Designing a minibinder against a Roadblock/LC7 protein

How does a small protein cover a patch of oily side chains while accommodating the charges scattered around it? That is the problem posed by our target, a Roadblock/LC7 domain-containing protein from Nitrososphaeria. At the site, a helical surface and a neighboring loop mix methionine, leucine and isoleucine with lysine, glutamate and aspartate.

The target sequence: MKIDFKAMYDYILSLDNNVRFIGFIDEMGKLVYGGMRPGKISLENETESIKIYMEYALINKIHTDFDTMLGKVIYSLTVREKIELLTFPLEKYIIRISLERHTDSQKILYSILDYLKKLGSTSTI

The starting binder, 67 residues long: NSSLNKKILKWLAEYADSLAERFGFSDEEKAQLEAVLEKAKKDLPNVIPYFYEMADLAVEMIERQKQ

Predicted structure:
């Protein structure tokens, strides 16, 4: 399936001004598209991101061992003192989204899930 | 878990190759990443720390390229 990273990035960014970061990370931890919302400053530098993206890629790989028993991971939410993080597996990629604290993350979550479901329903390949 | 450890070690080897390709590491730098993999093989099942060691080495190598 061909993934339109720009269309997904633009849509997710439009959902809420509190969306700080939208990134698409491949199975080896490479950020293949996306980044910080223009005008926002990352809480992590480029080299710290190498370790963070490695963690996401590795954990996603490990979780697939249980897909037969538990089904696929749909999303995860991590709430930290400074920031909230949503992740969505998408084929071999991970969509990583960072949000300001106290954001209505549940509303954003359901909007993204609905969007992804519609893409699966209208996929030509 | 022997099966999981083997899967994780395979991923670590692929990760080292990916890092070297992405950042254009020299043969000497690639050898340093491979040395981390060999340590991980000898320290089973404690493989996770070596992912961070490899990422830290990659960061050091990248920072040197910016000089």
């Amino acid at each position: 399936m061909k993934i339109d990273f720009k269309a997904m990035y633009d849509y997710i960014l439009s959902l809420d001004n509190n969306v700080r970061f939208i990134g698409f990370i491949d199975e080896m931890g490479k950020l293949v598209y996306g980044g910080m919302r223009p005008g926002k400053i990352s809480l992590e530098n480029e080299t710290e991101s190498i370790k963070i993206y490695m963690e996401y890629a590795l954990i996603n790989k490990i979780h697939t061992d249980f897909d037969t028993m538990l089904g696929k991971v749909i999303y995860s939410l991590t709430v930290r003192e400074k920031i909230e993080l949503l992740t969505f597996p998408l084929e071999k990629y991970i969509i990583r989204i960072s949000l300001e604290r106290h954001t209505d993350s549940q509303k954003i979550l359901y909007s993204i899930l609905d969007y992804l479901k519609k893409l699966g329903s209208t996929s030509t390949i | 878990n022997s099966s999981l450890n083997k899967k994780i070690l395979k991923w670590l080897a692929e990760y080292a190759d990916s890092l070297a390709e992405r950042f254009g590491f020299s043969d000497e730098e690639k050898a340093q990443l491979e040395a981390v993999l060999e340590k991980a093989k000898k320290d089973l099942p404690n493989v996770i720390p070596y992912f961070y060691e490899m990422a830290d080495l990659a960061v050091e190598m990248i920072e040197r390229q910016k000089q």

Every structure here is predicted, and every outcome comes from comparing computed interface scores, with nothing measured. The binder meets the target with its first and third helices, and each step mutates the running best, initially this starting design.

What happens with K7Y and R22L, both in the first helix? The variant is far inferior by the score. Binder K7 forms a salt bridge with target D65, and binder R22 lies against target K30, but after the mutations the binder cannot be placed reliably. Tyrosine cannot make that salt bridge, though either change could be responsible.

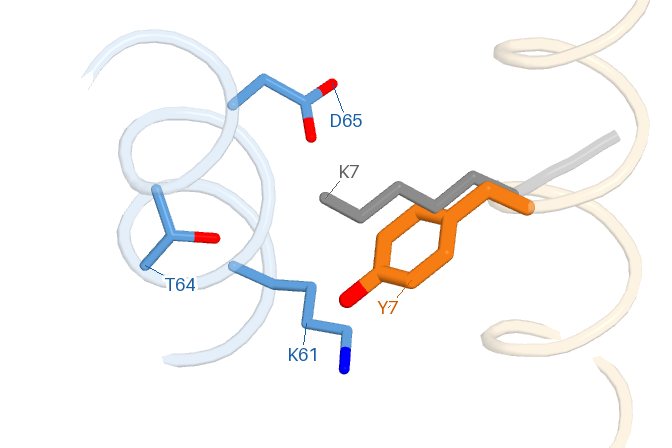
K7Y, laid onto the earlier design's pose near target K61, T64 and D65, with the old side chain gray, the new one orange and target residues blue. In every panel, a dashed line is a polar contact in that particular model; the description keeps to bonds found in a majority of the models.

What about V59L alone, in the third helix? By the score, it is inferior. The valine rests on target T47 and I50, whereas the leucine variant has no dependable pose. Perhaps the longer side chain is hard to accommodate in this version of the binder.

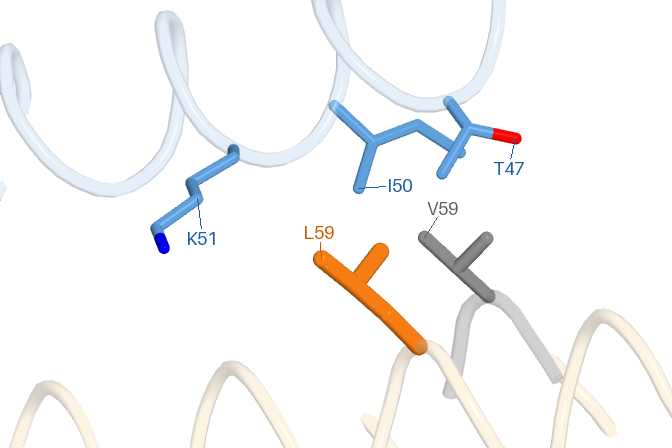
V59L beside target T47, I50 and K51.

How does the binder fare with K7G, R22N and Y52M? It scores as far inferior, and its position on the target becomes uncertain. Besides changing the partners of target D65 and K30, this replaces a third-helix tyrosine that touches target M54 and hydrogen bonds to target E55. Methionine lacks the hydroxyl, and glycine tends to loosen helices, so several causes are plausible.

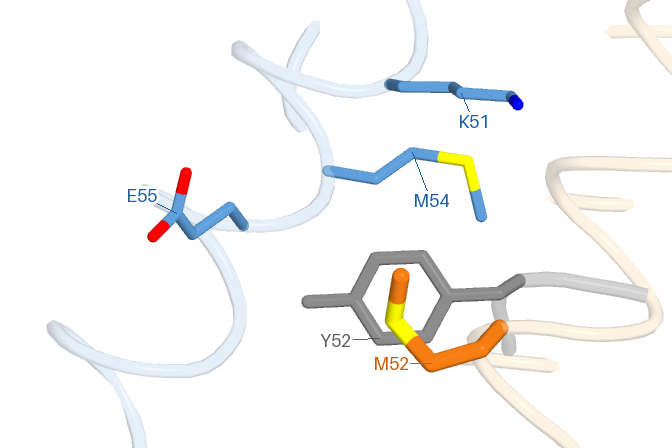
Y52M with target K51, M54 and E55.

Suppose we put aspartates in the first helix, with K7D and S18D? The result is far inferior by the score, with no trustworthy pose. Binder position 7 would now present a negative charge to target D65, and position 18 would put one against target M28, where serine sits. Repulsion and the cost of burying a charge are both reasonable guesses.

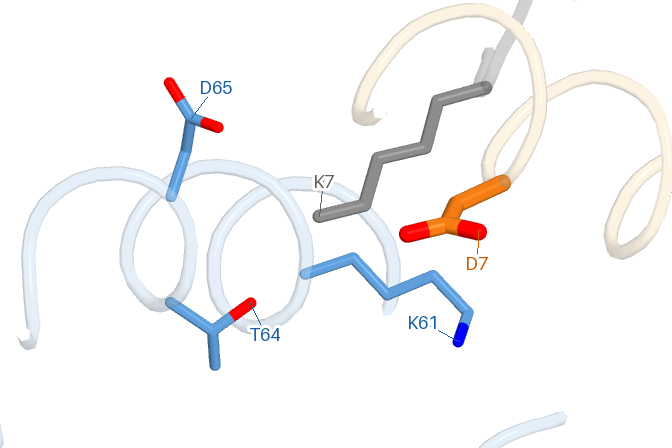
K7D near target K61, T64 and D65.

What does K10R, also in the first helix, do? It is superior by the score and becomes the running best. Neither lysine nor arginine here keeps a steady contact with the target. Elsewhere, binder I48 gains contact with target L58 while binder W11 loses target M54, but these shifts do not clearly explain the gain.

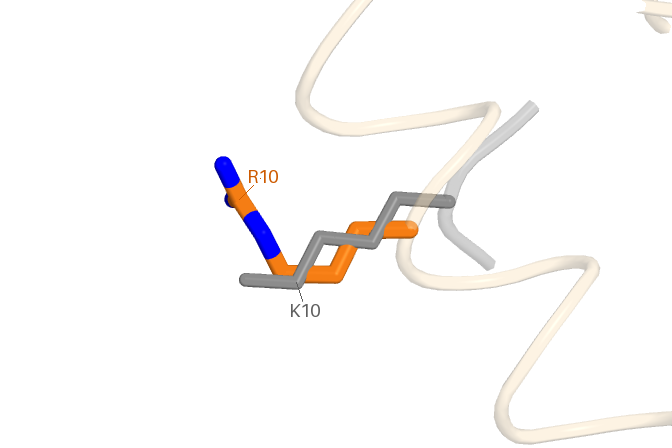
K10R, with no target residue near enough to be drawn.

Where do L4D in the first helix and D56A in the third take us? To a design that is inferior by the score. Binder L4 only grazes target D65, and aspartate there finds no lasting partner. Alanine at 56 gives up a salt bridge to target K51, and the bridge from binder K7 to target D65 also disappears. Lost charge pairing may outweigh a new hydrogen bond from binder R22 to the backbone of target M28.

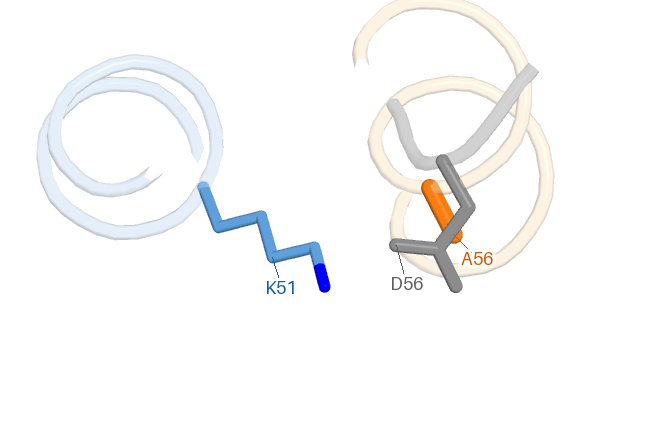
D56A next to target K51.

And L9Y with W11H, both in the first helix? This pair is inferior by the score. Binder position 9 has no regular contact before or after. Binder W11 hydrogen bonds to the backbone of target E27 and spreads across target E27, M28, A57, L58 and K61. Histidine keeps the hydrogen bond but packs only against L58. Reduced coverage may matter here, though we cannot separate it from the effect of L9Y.

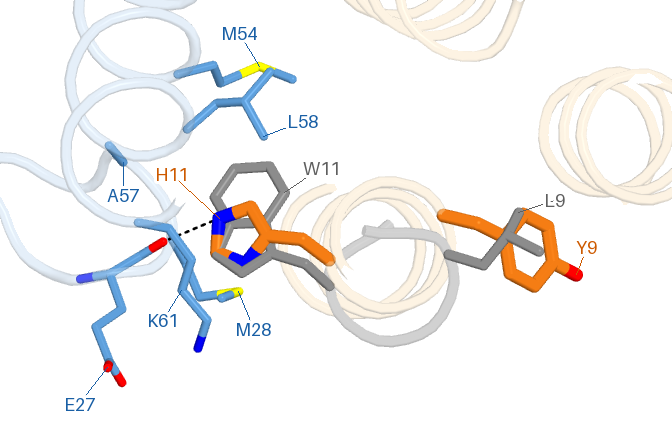
W11H and L9Y, with target E27, M28, M54, A57, L58 and K61.

What would you expect from L4I, R22E and A55P? They are far inferior by the score, and no reliable complex emerges. Binder A55 sits in the third helix, lightly touching target I50, K51 and M54, and proline could distort that helix. The mutations also alter the binder's neighbors of target D65 and K30, so proline is only one suspect.

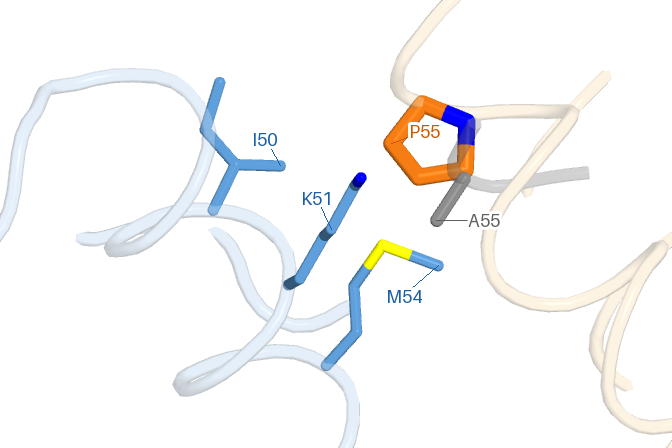
A55P among target I50, K51 and M54.

How about K66R, near the end of the third helix? Arginine proves inferior by the score. Both side chains form a salt bridge with target E46. Further away, binder W11 regains target M54 and binder I48 loses target L58. The contacts offer no clear cause, but keeping a charge evidently does not guarantee keeping the score.

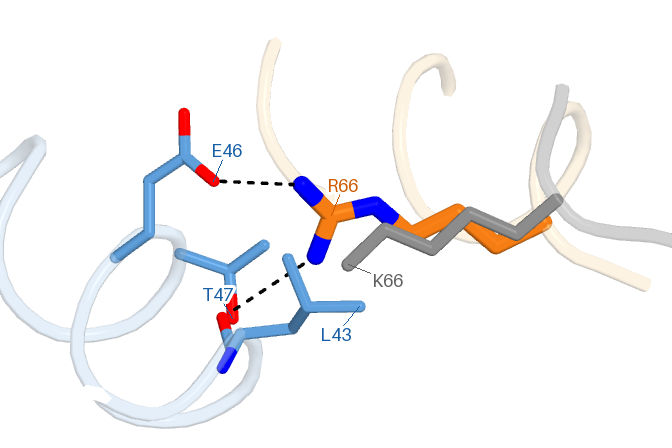
K66R with target L43, E46 and T47.

What follows from W11Q and V59D? The design is far inferior by the score and has no convincing placement. Glutamine lacks the broad ring that covers target M28, A57 and L58, while aspartate would bring a charge to where valine meets target T47 and I50. Either could undermine the nonpolar packing.

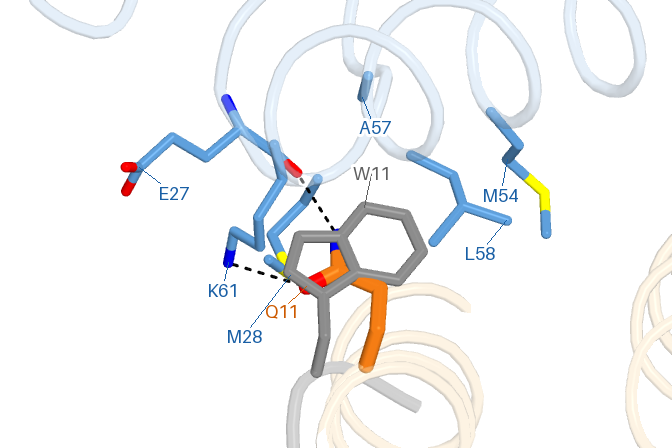
W11Q with target E27, M28, M54, A57, L58 and K61.

What if the first helix takes Y15M and S18N? This variant is superior by the score, and both mutations join K10R in the running best. Binder M15 touches target M28 and M54 as tyrosine does, and binder N18 keeps serine's contact with M28. Binder L4, L19 and F51 gain contacts with target I62, M54 and E55 respectively, while binder Y52 leaves M54. Flexible methionine may let the helices settle differently, but neither mutation can be credited alone.

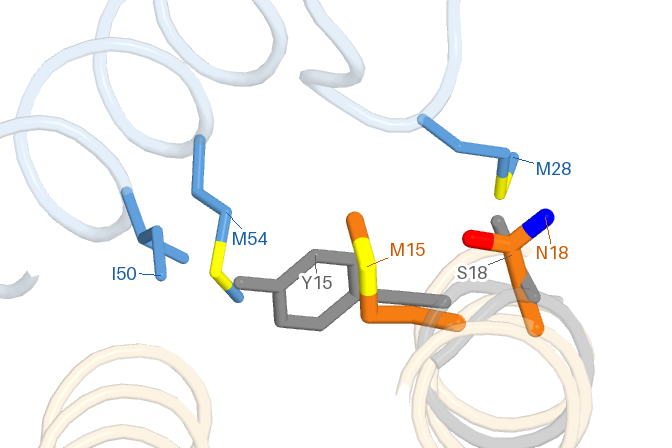
Y15M and S18N beside target M28, I50 and M54.

How does V59L behave on this background? It is about level by the score, so the running best stays. Valine now touches target T47 and K51, and leucine extends to target E48 and I50 as well. Added contact need not raise the score, and a mutation that is inferior in one design can be neutral in another.

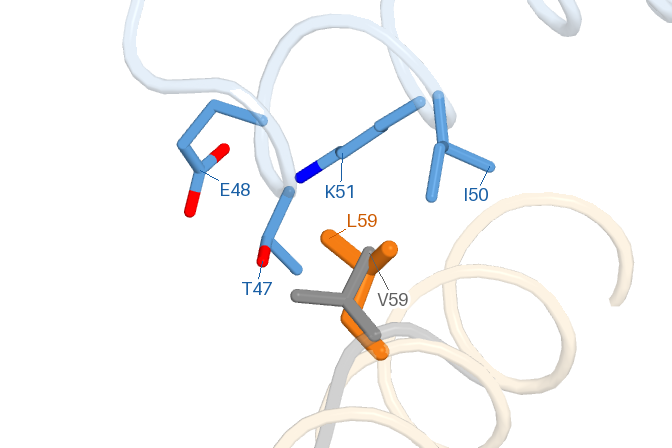
V59L against target T47, E48, I50 and K51.

And if W11H accompanies V59L? The score is again essentially unchanged, and neither is carried forward. Leucine makes the same contacts as in the previous step. Histidine keeps the hydrogen bond to the backbone of target E27 and touches target L58 and K61, but loses M28 and A57. Binder M15 now reaches target A57, and binder L12 reaches target L58, which may compensate for the smaller ring.

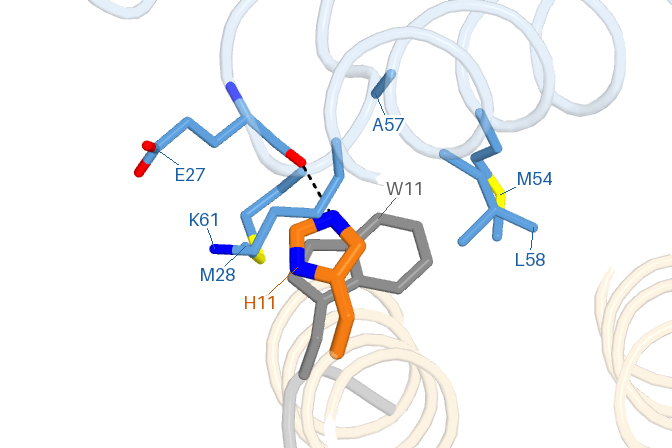
W11H with target E27, M28, M54, A57, L58 and K61.

What comes of combining E14R, P49D and V59L? By the score the combination is superior, and all three enter the running best. In the first helix, binder R14 keeps glutamate's contact with target M28 and adds a salt bridge to target E27, replacing a like charge with an opposite one. Binder L59 adds target I50 to valine's contacts, and binder K66 gains a hydrogen bond to target T47. Binder position 49 has no steady contact either way, though removing proline may affect the third helix. The salt bridge is an attractive explanation, but it is not isolated.

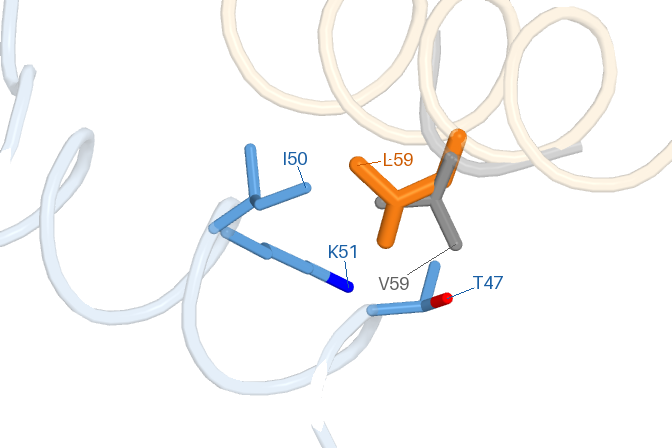
V59L alongside target T47, I50 and K51.

What do L4V and R22M do to the design? They make it far inferior by the score, leaving its pose unresolved. Binder L4 by now lies against target I62 and D65, and binder R22 against target K30. Valine is shorter and less suited to helices than leucine, and methionine removes a charge, but we cannot tell which matters.

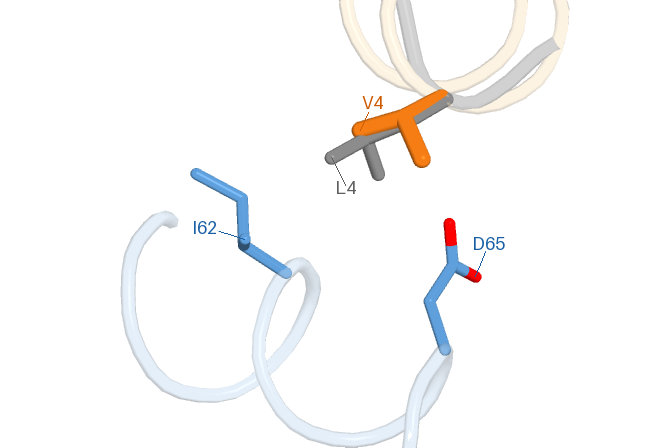
L4V near target I62 and D65.

How do N18S and F51Q compare with the running best? They come out far inferior by the score. The restored serine still touches target M28. In the third helix, binder F51 covers target M54, E55 and L58, whereas glutamine retains only L58, and binder W11 and Y52 lose some packing too. Losing an aromatic ring over a largely nonpolar patch seems the likelier cause, although N18S may contribute.

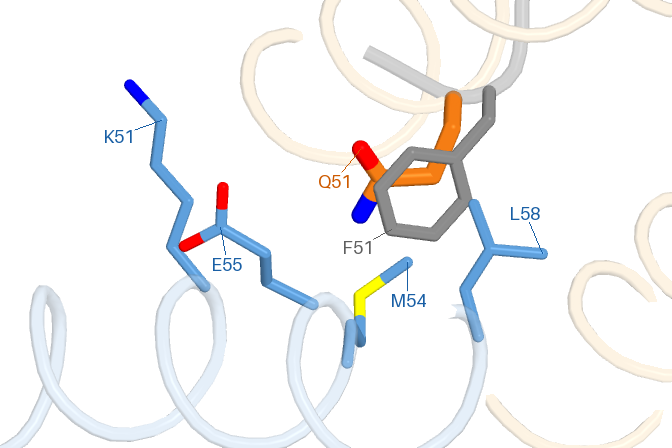
F51Q with target K51, M54, E55 and L58.

Suppose we pair K7Y with L59T? The score marks this as far inferior. Tyrosine leans on target K61 in place of the salt bridge to target D65. Threonine, smaller and more polar than leucine, keeps target T47 but loses I50 and K51. Both ends of the interface give something up, and both losses may count.

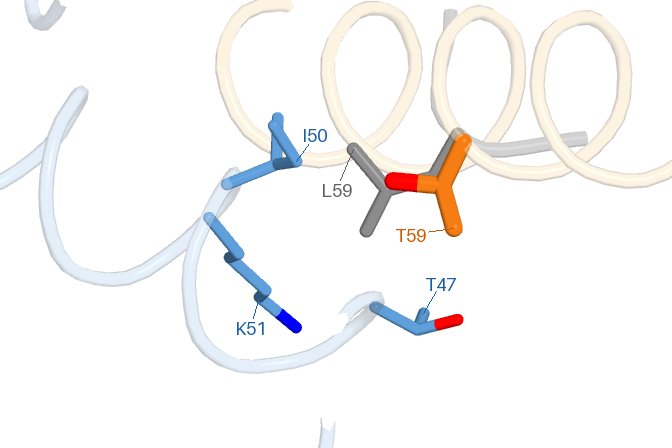
L59T beside target T47, I50 and K51.

What is the effect of R14K, D56S and E63G? The variant is inferior by the score. Binder K14 still touches target M28 but, despite its charge, forms no salt bridge with target E27. In the third helix, serine drops the bridge to target K51, and glycine loses the hydrogen bond and packing with target T47. Together these lost polar contacts plausibly explain the decline.

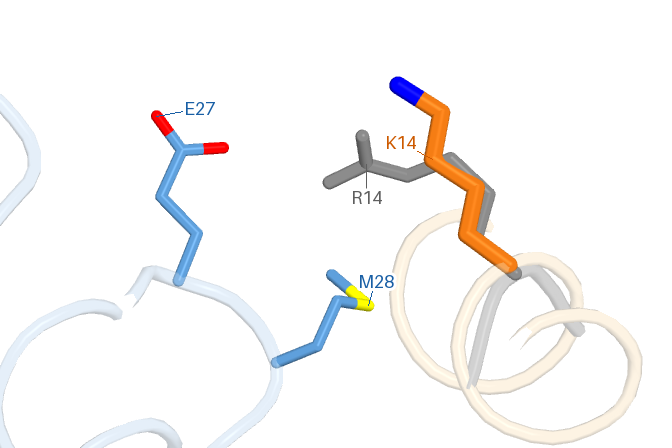
R14K next to target E27 and M28.

The best design overall carries K10R, E14R, Y15M, S18N, P49D and V59L. It is far superior to the start by the score, and its interface is predicted with confidence.

Its sequence: NSSLNKKILRWLARMADNLAERFGFSDEEKAQLEAVLEKAKKDLPNVIDYFYEMADLALEMIERQKQ

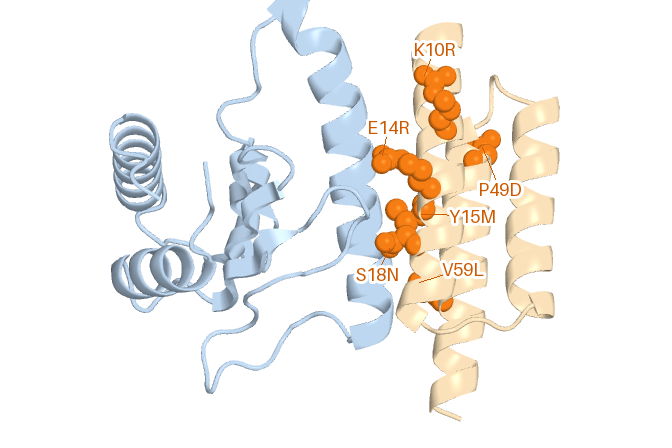
The whole final complex, with the target pale blue, the binder pale orange and side chains that differ from the start as orange spheres.

So what does this target want from a binder? The predictions favor a nonpolar center over target M28, M54, A57 and L58, supplied by binder W11, M15 and F51, with L4, I8, N18 and L19 packing alongside. Position 11 suits a ring that can also hydrogen bond to the backbone of target E27, with histidine tolerated in one setting. Over target T47 and I50, binder position 59 suits valine or leucine, depending on the rest of the design.

Around that center, the predictions favor complementary charges: binder K7 with target D65, binder R14 with target E27, binder D56 with target K51, and binder K66, in preference to arginine, with target E46. Binder Y52 and E63 add hydrogen bonds to target E55 and T47. Binder K7 and R22 look worth keeping, since every variant replacing either is far inferior, although neither is ever changed alone. With the same caution about combined mutations, the predictions argue against glutamine at binder positions 11 and 51, small polar residues at 59, proline at 55, and stripping the salt bridges from the rim.